The target is a polyketide cyclase from Pseudomonadota.

Target sequence: MFIWNYSEEVITDATPEQIWAMWQDVSSWPCWDKELQWVRLNGNFTKGSTGRMKSVGGPEVDFTLSHVEPLRSFSDVAKLPLTTLVFDHEYITPPDENVPARIRHAVTMTGWLAPVFGYLIGSKIKNHLRDAMKELSRRALIDDKTIR

Starting minibinder: QFFFTPKEAMEIFLLALLEFLEEMLLELAEGGDDGNEDDYEIYRWIFKQLIKMYEEFEREYEEAEEEEQNQ

Folding the sequences together gives this model.
Amino acid sequence: MFIWNYSEEVITDATPEQIWAMWQDVSSWPCWDKELQWVRLNGNFTKGSTGRMKSVGGPEVDFTLSHVEPLRSFSDVAKLPLTTLVFDHEYITPPDENVPARIRHAVTMTGWLAPVFGYLIGSKIKNHLRDAMKELSRRALIDDKTIR
Amino acid sequence: QFFFTPKEAMEIFLLALLEFLEEMLLELAEGGDDGNEDDYEIYRWIFKQLIKMYEEFEREYEEAEEEEQNQ
Repeated sequence: MFIWNYSEEVITDATPEQIWAMWQDVSSWPCWDKELQWVRLNGNFTKGSTGRMKSVGGPEVDFTLSHVEPLRSFSDVAKLPLTTLVFDHEYITPPDENVPARIRHAVTMTGWLAPVFGYLIGSKIKNHLRDAMKELSRRALIDDKTIR
Repeated sequence: QFFFTPKEAMEIFLLALLEFLEEMLLELAEGGDDGNEDDYEIYRWIFKQLIKMYEEFEREYEEAEEEEQNQ
């Protein structure tokens, strides 16, 4: 059984509420993550909800929200052939108010084809994840969905 | 004592992986509609990506050889 993983952290001036508003608006994910063509979620942004997504140039894949902790973190899981793909998302509030908050996105692929998916998908993730997270943070401040 | 060059080793691995994928695609096509349509499309997508990688590798290798010959 093989494991492939990668993660990024970026500094954000956005509040937990502003970031959460962006994360829970699943259909808008392609606006800040350009590797996604579209995403939809069936029902509410809660543990167990299912959805479907399509990456640019890739196949359509079902996913499930495996963990949802409002204002803090969520995870989604996709089952690929012989590989499980987990995306983790976390808002990191520092104990010292003089230290900026961060967001963390992490990807883990586990399974017999994880090296293949890690090579094929993982290179795109490594090249684009940080920029997507910076755009997420920027849009959270500018589009401020917490007013809505 | 037999060694594969990096290029030969990659080609051997790629051919084995392509053969595995072809077998999976044939089985899924013959197996019908038991909810494996996504698996079929994902295997097909992998196959296409590996072919693209091989074609790009061949192009880059040929260009590198041409540069060496021209120097």

Every structure and outcome here is computed, and none comes from a binding experiment.

The first candidate makes three mutations in the binder's second helix: D38N, D39S and I42G. Predicted binding is greatly reduced, and no reliable complex emerges. In the starting design, D38 forms a salt bridge with the target's R52, D39 rests against its P81, and I42 touches its P59, P81 and F117. Asparagine gives up the charge, while glycine removes a hydrophobic side chain and tends to destabilize helices. These effects cannot be separated, and the starting design remains the running best.

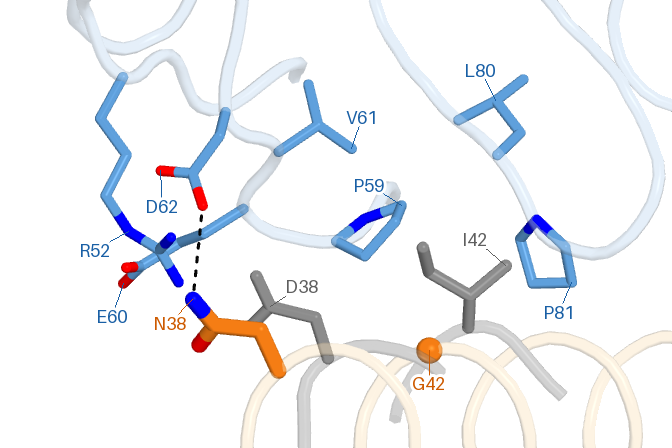
D38N and I42G near the target's R52, P59 and P81, with old side chains in gray, new ones in orange and target residues in blue. In every panel, a dashed line is a polar contact in that particular model; the text follows the consensus of the predictions, so the two can differ.

D39E, Q49R and M53R come next, also in the second helix. Together they outperform the starting design in silico. R49 keeps glutamine's contact with the target's L120 and adds a hydrogen bond to the backbone of G57. Where methionine only touched the target's Y119, R53 lies against Y119 and L120 and hydrogen bonds to both backbones. The binder's L50 now meets that pair too, while E39 only grazes the target's P81. Arginine's reach plausibly helps, though no single mutation can take the credit. All three are carried forward.

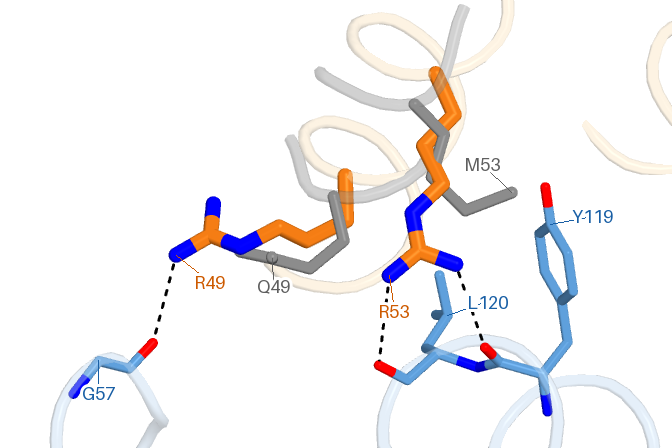
M53R and Q49R with the target's G57, Y119 and L120.

F13R, in the first helix, is predicted to impair binding. Neither side chain makes a lasting contact with the target, so the interface does not explain the result. A charge in place of a hydrophobic ring may disturb the binder's own packing. F13 stays.

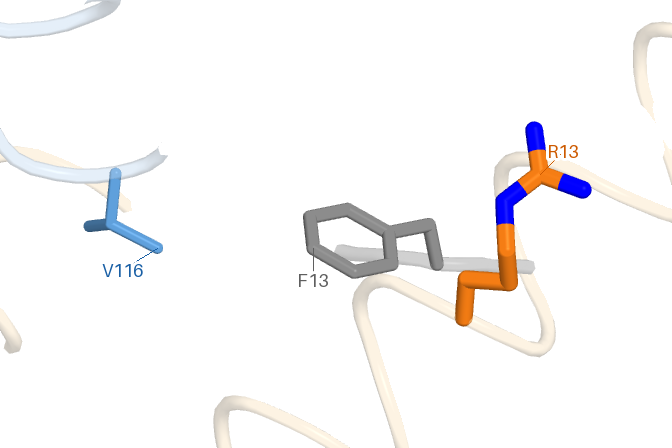
F13R near the target's V116.

With E39F, predicted affinity is much lower than for the running best. Glutamate only brushes the target's P81, and the phenylalanine variant cannot be placed on the target with confidence. Aromatic rings often stack well against proline, but this position, which accommodates aspartate and glutamate, may be unsuited to a bulky nonpolar group. E39 is kept.

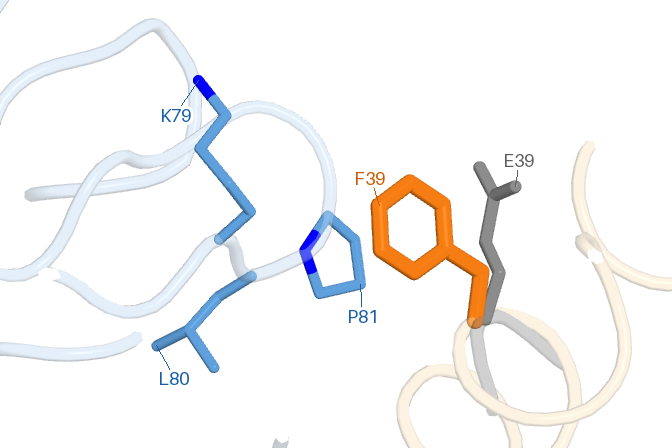
E39F beside the target's K79, L80 and P81.

The next candidate carries I42W, and predicted binding is improved. Tryptophan retains isoleucine's contacts with the target's P59, P81 and F117, extends to V61 and L80, and hydrogen bonds to the backbone of E60. The binder's I46 also gains contact with the target's P81. The indole probably suits this patch because it combines a broad nonpolar face with an NH that can donate a hydrogen bond. This becomes the running best.

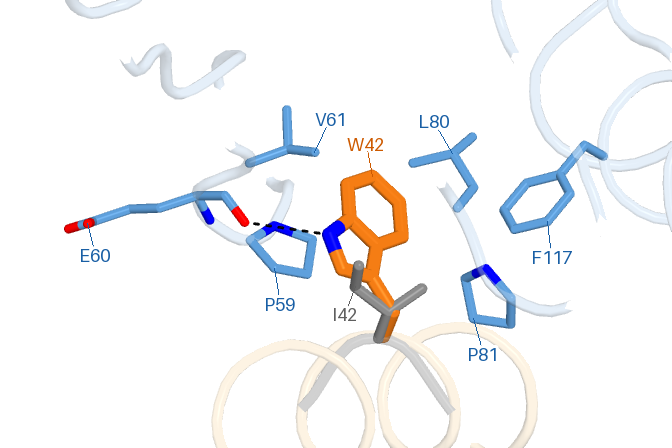
I42W among the target's P59, E60, V61, L80, P81 and F117.

W42F underperforms by a wide margin in silico, yielding no dependable binding mode. Phenylalanine has a smaller ring system and cannot make the hydrogen bond to the target's E60. Yet isoleucine also lacked that bond and still supported a complex, so the particular shape of the side chain probably matters too. W42 remains.

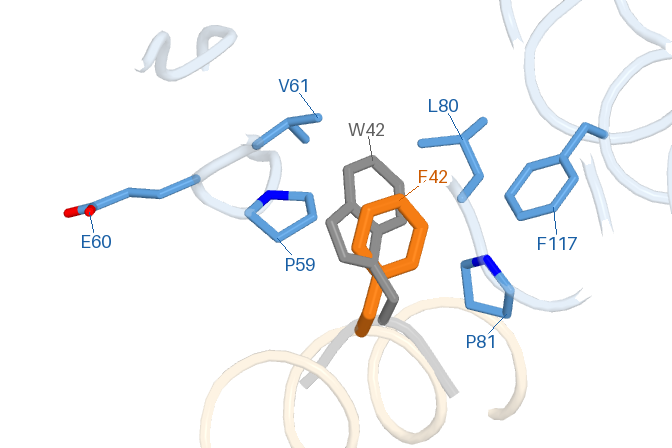
W42F with the target's P59, E60, V61, L80, P81 and F117.

One helical turn along, W45M is predicted to impair binding severely. W45 hydrogen bonds to the backbone of the target's G57 and lies against G58, P59, F117, L120 and I121, bridging a loop and a helix. With methionine, the model finds no convincing arrangement of the two proteins. A flexible chain presumably cannot replace a rigid, flat ring against a glycine-rich loop, and it offers no side-chain donor. The mutation is dropped.

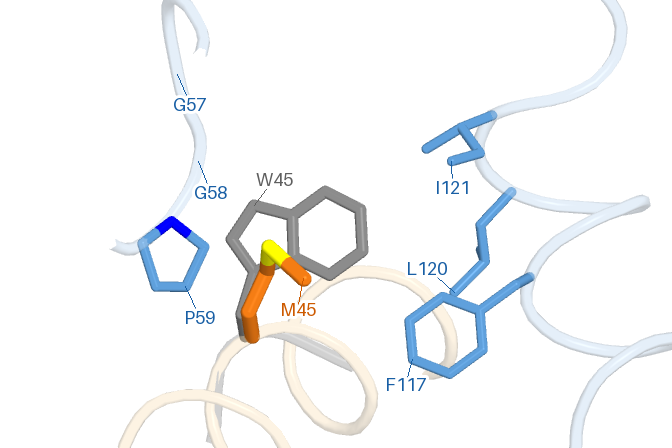
W45M, with the variant laid onto the earlier design's pose, near the target's G57, G58, P59, F117, L120 and I121.

Combining L17Q, E41A and Y43A makes predicted affinity far lower, and the binder's position becomes uncertain. In the running best, L17 of the first helix lightly touches the target's L113 and V116, E41 skims its P59, and Y43 leans on its P81. Losing the tyrosine ring could weaken the interface, and a polar residue at 17 could loosen the binder's fold. The cause is not isolated, and none of the three is kept.

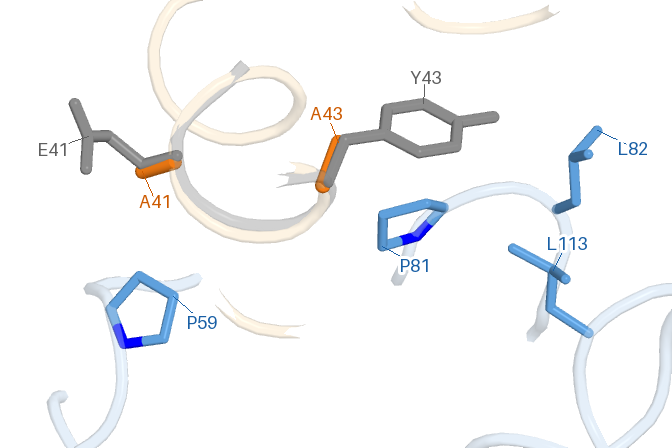
Y43A and E41A near the target's P59, P81, L82 and L113.

I12A, L15I and R53S together leave predicted binding essentially unchanged. Positions 12 and 15, in the first helix, have no persistent target contact before or after. S53 still touches the target's Y119, but loses arginine's hydrogen bond to that residue's backbone and its contact with L120. Those interactions may be worth little, unless the other mutations compensate. The running best stays as it is.

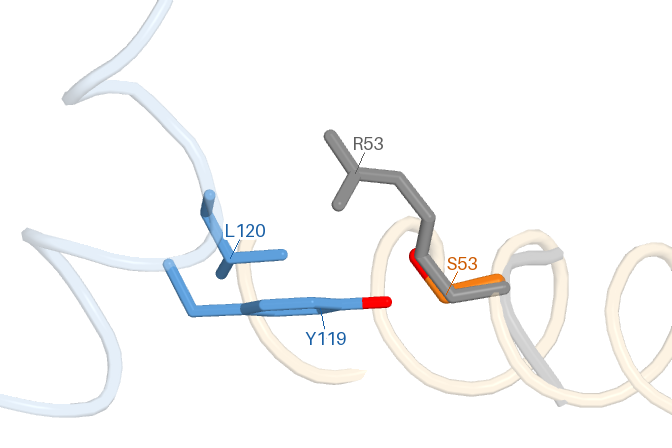
R53S beside the target's Y119 and L120.

W45Y lowers predicted affinity. Tyrosine stays against the target's G58 and P59, but loses the hydrogen bond to G57 and the contacts with F117, L120 and I121. The binder's R49 also switches its hydrogen bond from the backbone of the target's G57 to that of L120. A single ring seems able to cover the loop without spanning the whole site as indole does. W45 is retained.

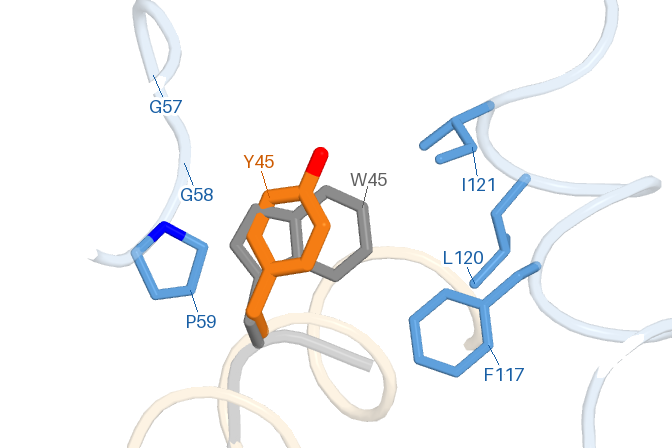
W45Y with the target's G57, G58, P59, F117, L120 and I121.

The candidate with E41S, W45F and R49K underperforms the running best in silico. S41 sits closer against the target's P59 than glutamate did. F45 touches the target's G58, P59 and I121 but no longer F117 or L120, and K49 keeps contact with L120. Both hydrogen bonds to the target's G57 disappear, and the binder's I46 leaves P81. The result agrees with the other replacements of W45, although the accompanying mutations may contribute. None is carried forward.

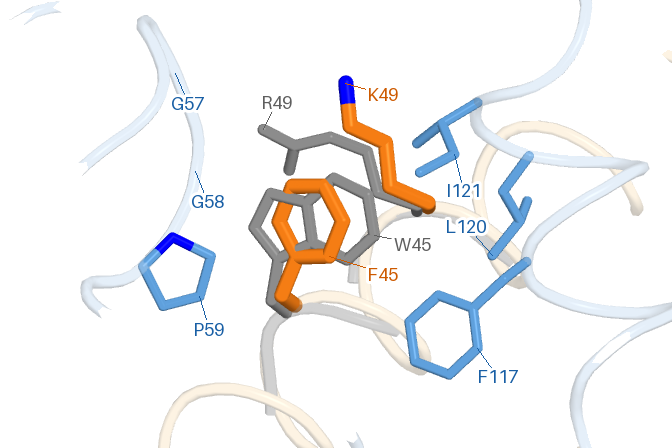
W45F and R49K near the target's G57, G58, P59, F117, L120 and I121.

Predicted binding is sharply reduced by W42T, L50N and R53L, which leave no trustworthy model of the complex. Threonine is too short to cover the patch that W42 occupies. Asparagine puts a polar amide where L50 meets the target's V116, Y119 and L120, and leucine cannot reproduce the hydrogen bonds from R53 to the backbone of the target's Y119 and L120. The earlier sensitivity of position 42 makes W42T a suspect, but the blame cannot be assigned. The running best stands.

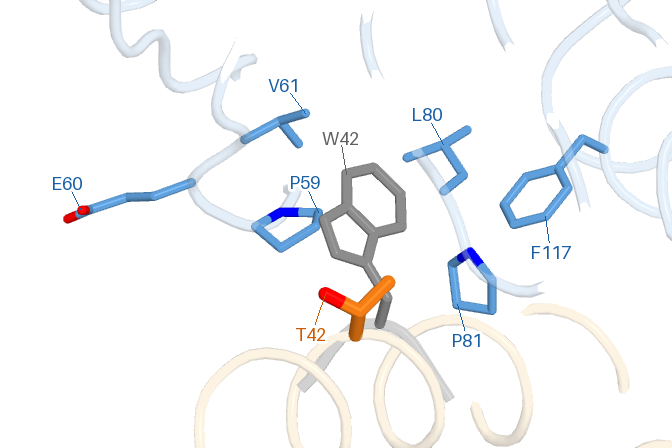
W42T among the target's P59, E60, V61, L80, P81 and F117.

L50Y, on its own, is predicted to impair binding greatly. Leucine fits against V116, Y119 and L120 on the target's helix, whereas the tyrosine variant has no well-defined placement. The longer, stiffer side chain may crowd the two helices apart, or bring its hydroxyl into nonpolar surroundings. L50 stays.

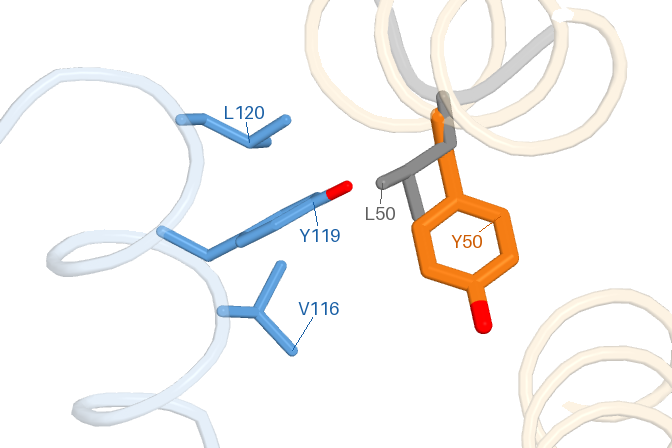
L50Y facing the target's V116, Y119 and L120.

For R49L, predicted affinity is lower. Leucine preserves contact with the target's L120 but gives up the hydrogen bond to the backbone of G57, and the binder's W45 loses its own contact with L120. The lost bond need not be the cause, since a branched side chain might also interfere with the neighbouring tryptophan. The mutation is not kept.

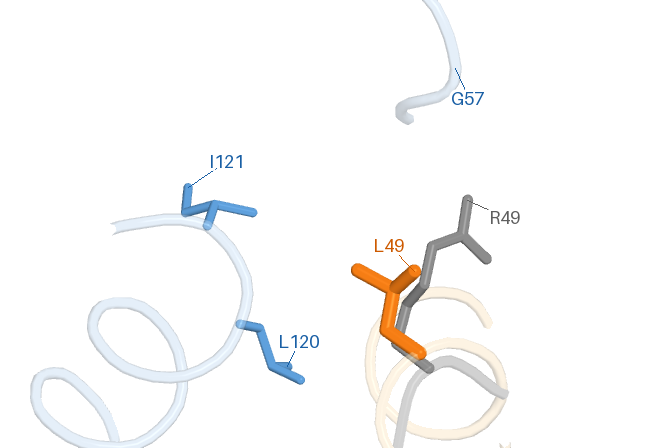
R49L near the target's G57, L120 and I121.

At the same position, R49S outperforms the running best in silico. Serine also touches the target's L120 and lacks the bond to G57, so that bond appears dispensable. The binder's I46 loses contact with L120, but W45 keeps it. No new contact explains the gain; perhaps a small side chain leaves more room for the tryptophan and the target's helix to settle together. S49 joins the running best.

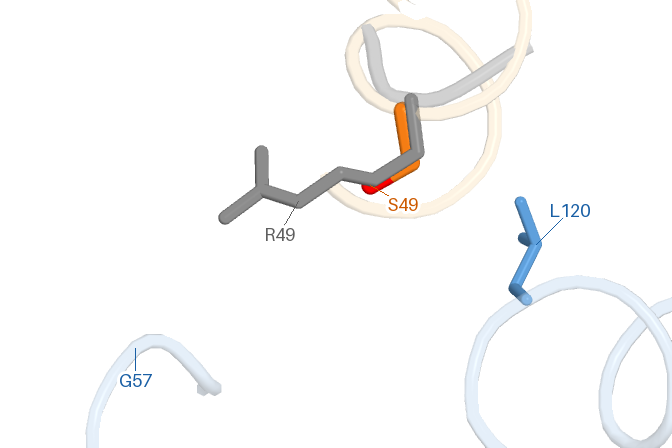
R49S with the target's G57 and L120.

A16M leaves predicted binding about the same. Neither alanine nor the longer methionine engages the target steadily from this spot in the first helix, so the extra nonpolar surface apparently goes unused at the interface. A16 is kept.

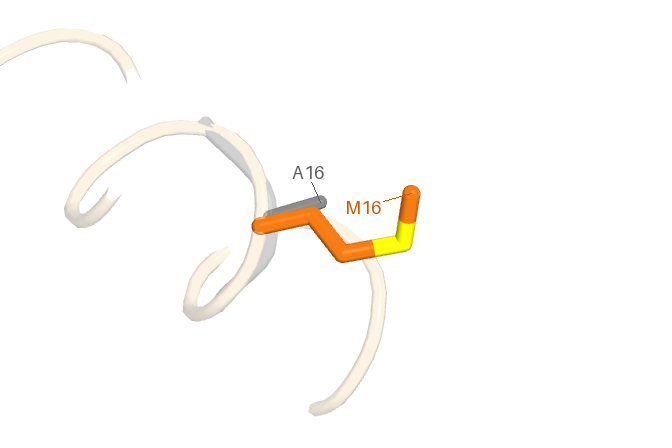
A16M, with no target residue close enough to be drawn.

E23L, also in the first helix, performs on a par with the running best in silico. It trades a negative charge for a hydrophobic group, but neither residue makes sustained contact with the target, which probably accounts for the indifference. E23 remains.

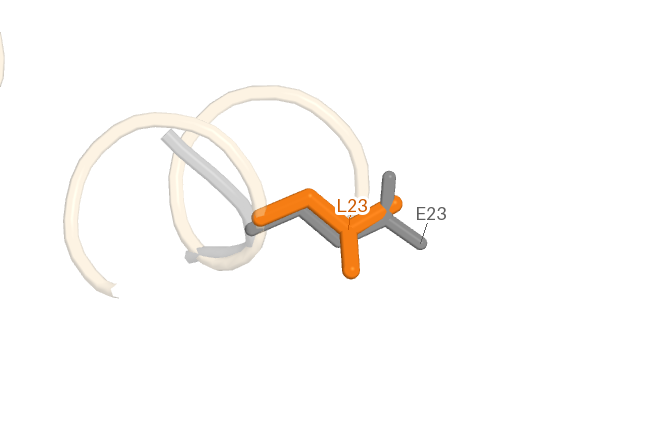
E23L, with no target residue near enough to show.

With R53S alone, predicted affinity is effectively unchanged. Arginine touches the target's Y119 and L120 and hydrogen bonds to both backbones, while serine keeps only a contact and a hydrogen bond with Y119. This echoes the earlier candidate containing S53 and suggests that arginine's additional interactions bring little net benefit. R53 stays in the running best.

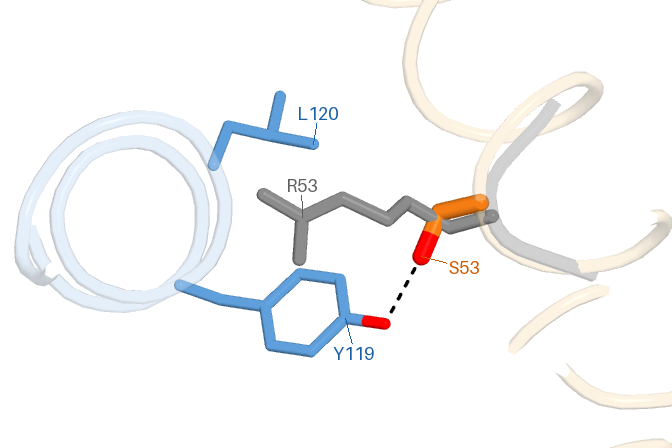
R53S next to the target's Y119 and L120.

The best design overall carries D39E, I42W, Q49S and M53R. It far outperforms the starting design in silico, and its interface is predicted with confidence.

Final sequence: QFFFTPKEAMEIFLLALLEFLEEMLLELAEGGDDGNEDEYEWYRWIFKSLIKRYEEFEREYEEAEEEEQNQ

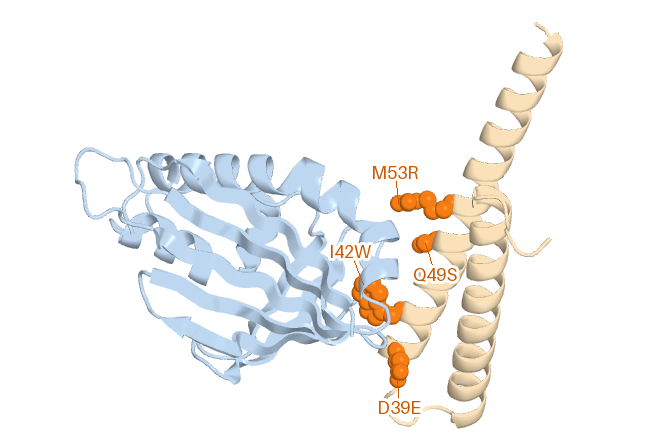
The final complex, with the target in pale blue, the binder in pale orange and side chains that differ from the start as orange spheres.

For this target, the predictions favor a helix that presents two tryptophans to a largely nonpolar site. The binder's W42 covers the target's P59, V61, L80, P81 and F117 and hydrogen bonds to the backbone of E60. Its W45 spans the target's G58, P59, F117, L120 and I121 and bonds to the backbone of G57. Smaller aromatics fall short at both positions, as does methionine at 45.

Further along, the predictions favor leucine over tyrosine at binder position 50, against the target's V116, Y119 and L120. At 49, a small serine does better than arginine or leucine, while 53 accepts arginine or serine beside the target's Y119. Supporting contacts come from the binder's Y43 with P81, I46 with P81 and F117, and F20 with L82. The binder's D38 pairs with the target's R52, despite lying near the like-charged D62. None of these supporting residues was mutated alone, so their individual worth is uncertain.

The predictions argue against phenylalanine at binder position 39 and arginine at 13, and show no gain from larger or more hydrophobic residues at 16 and 23. They reward nonpolar surface where its shape fits the target, above all in indole rings that can also hydrogen bond to its backbone.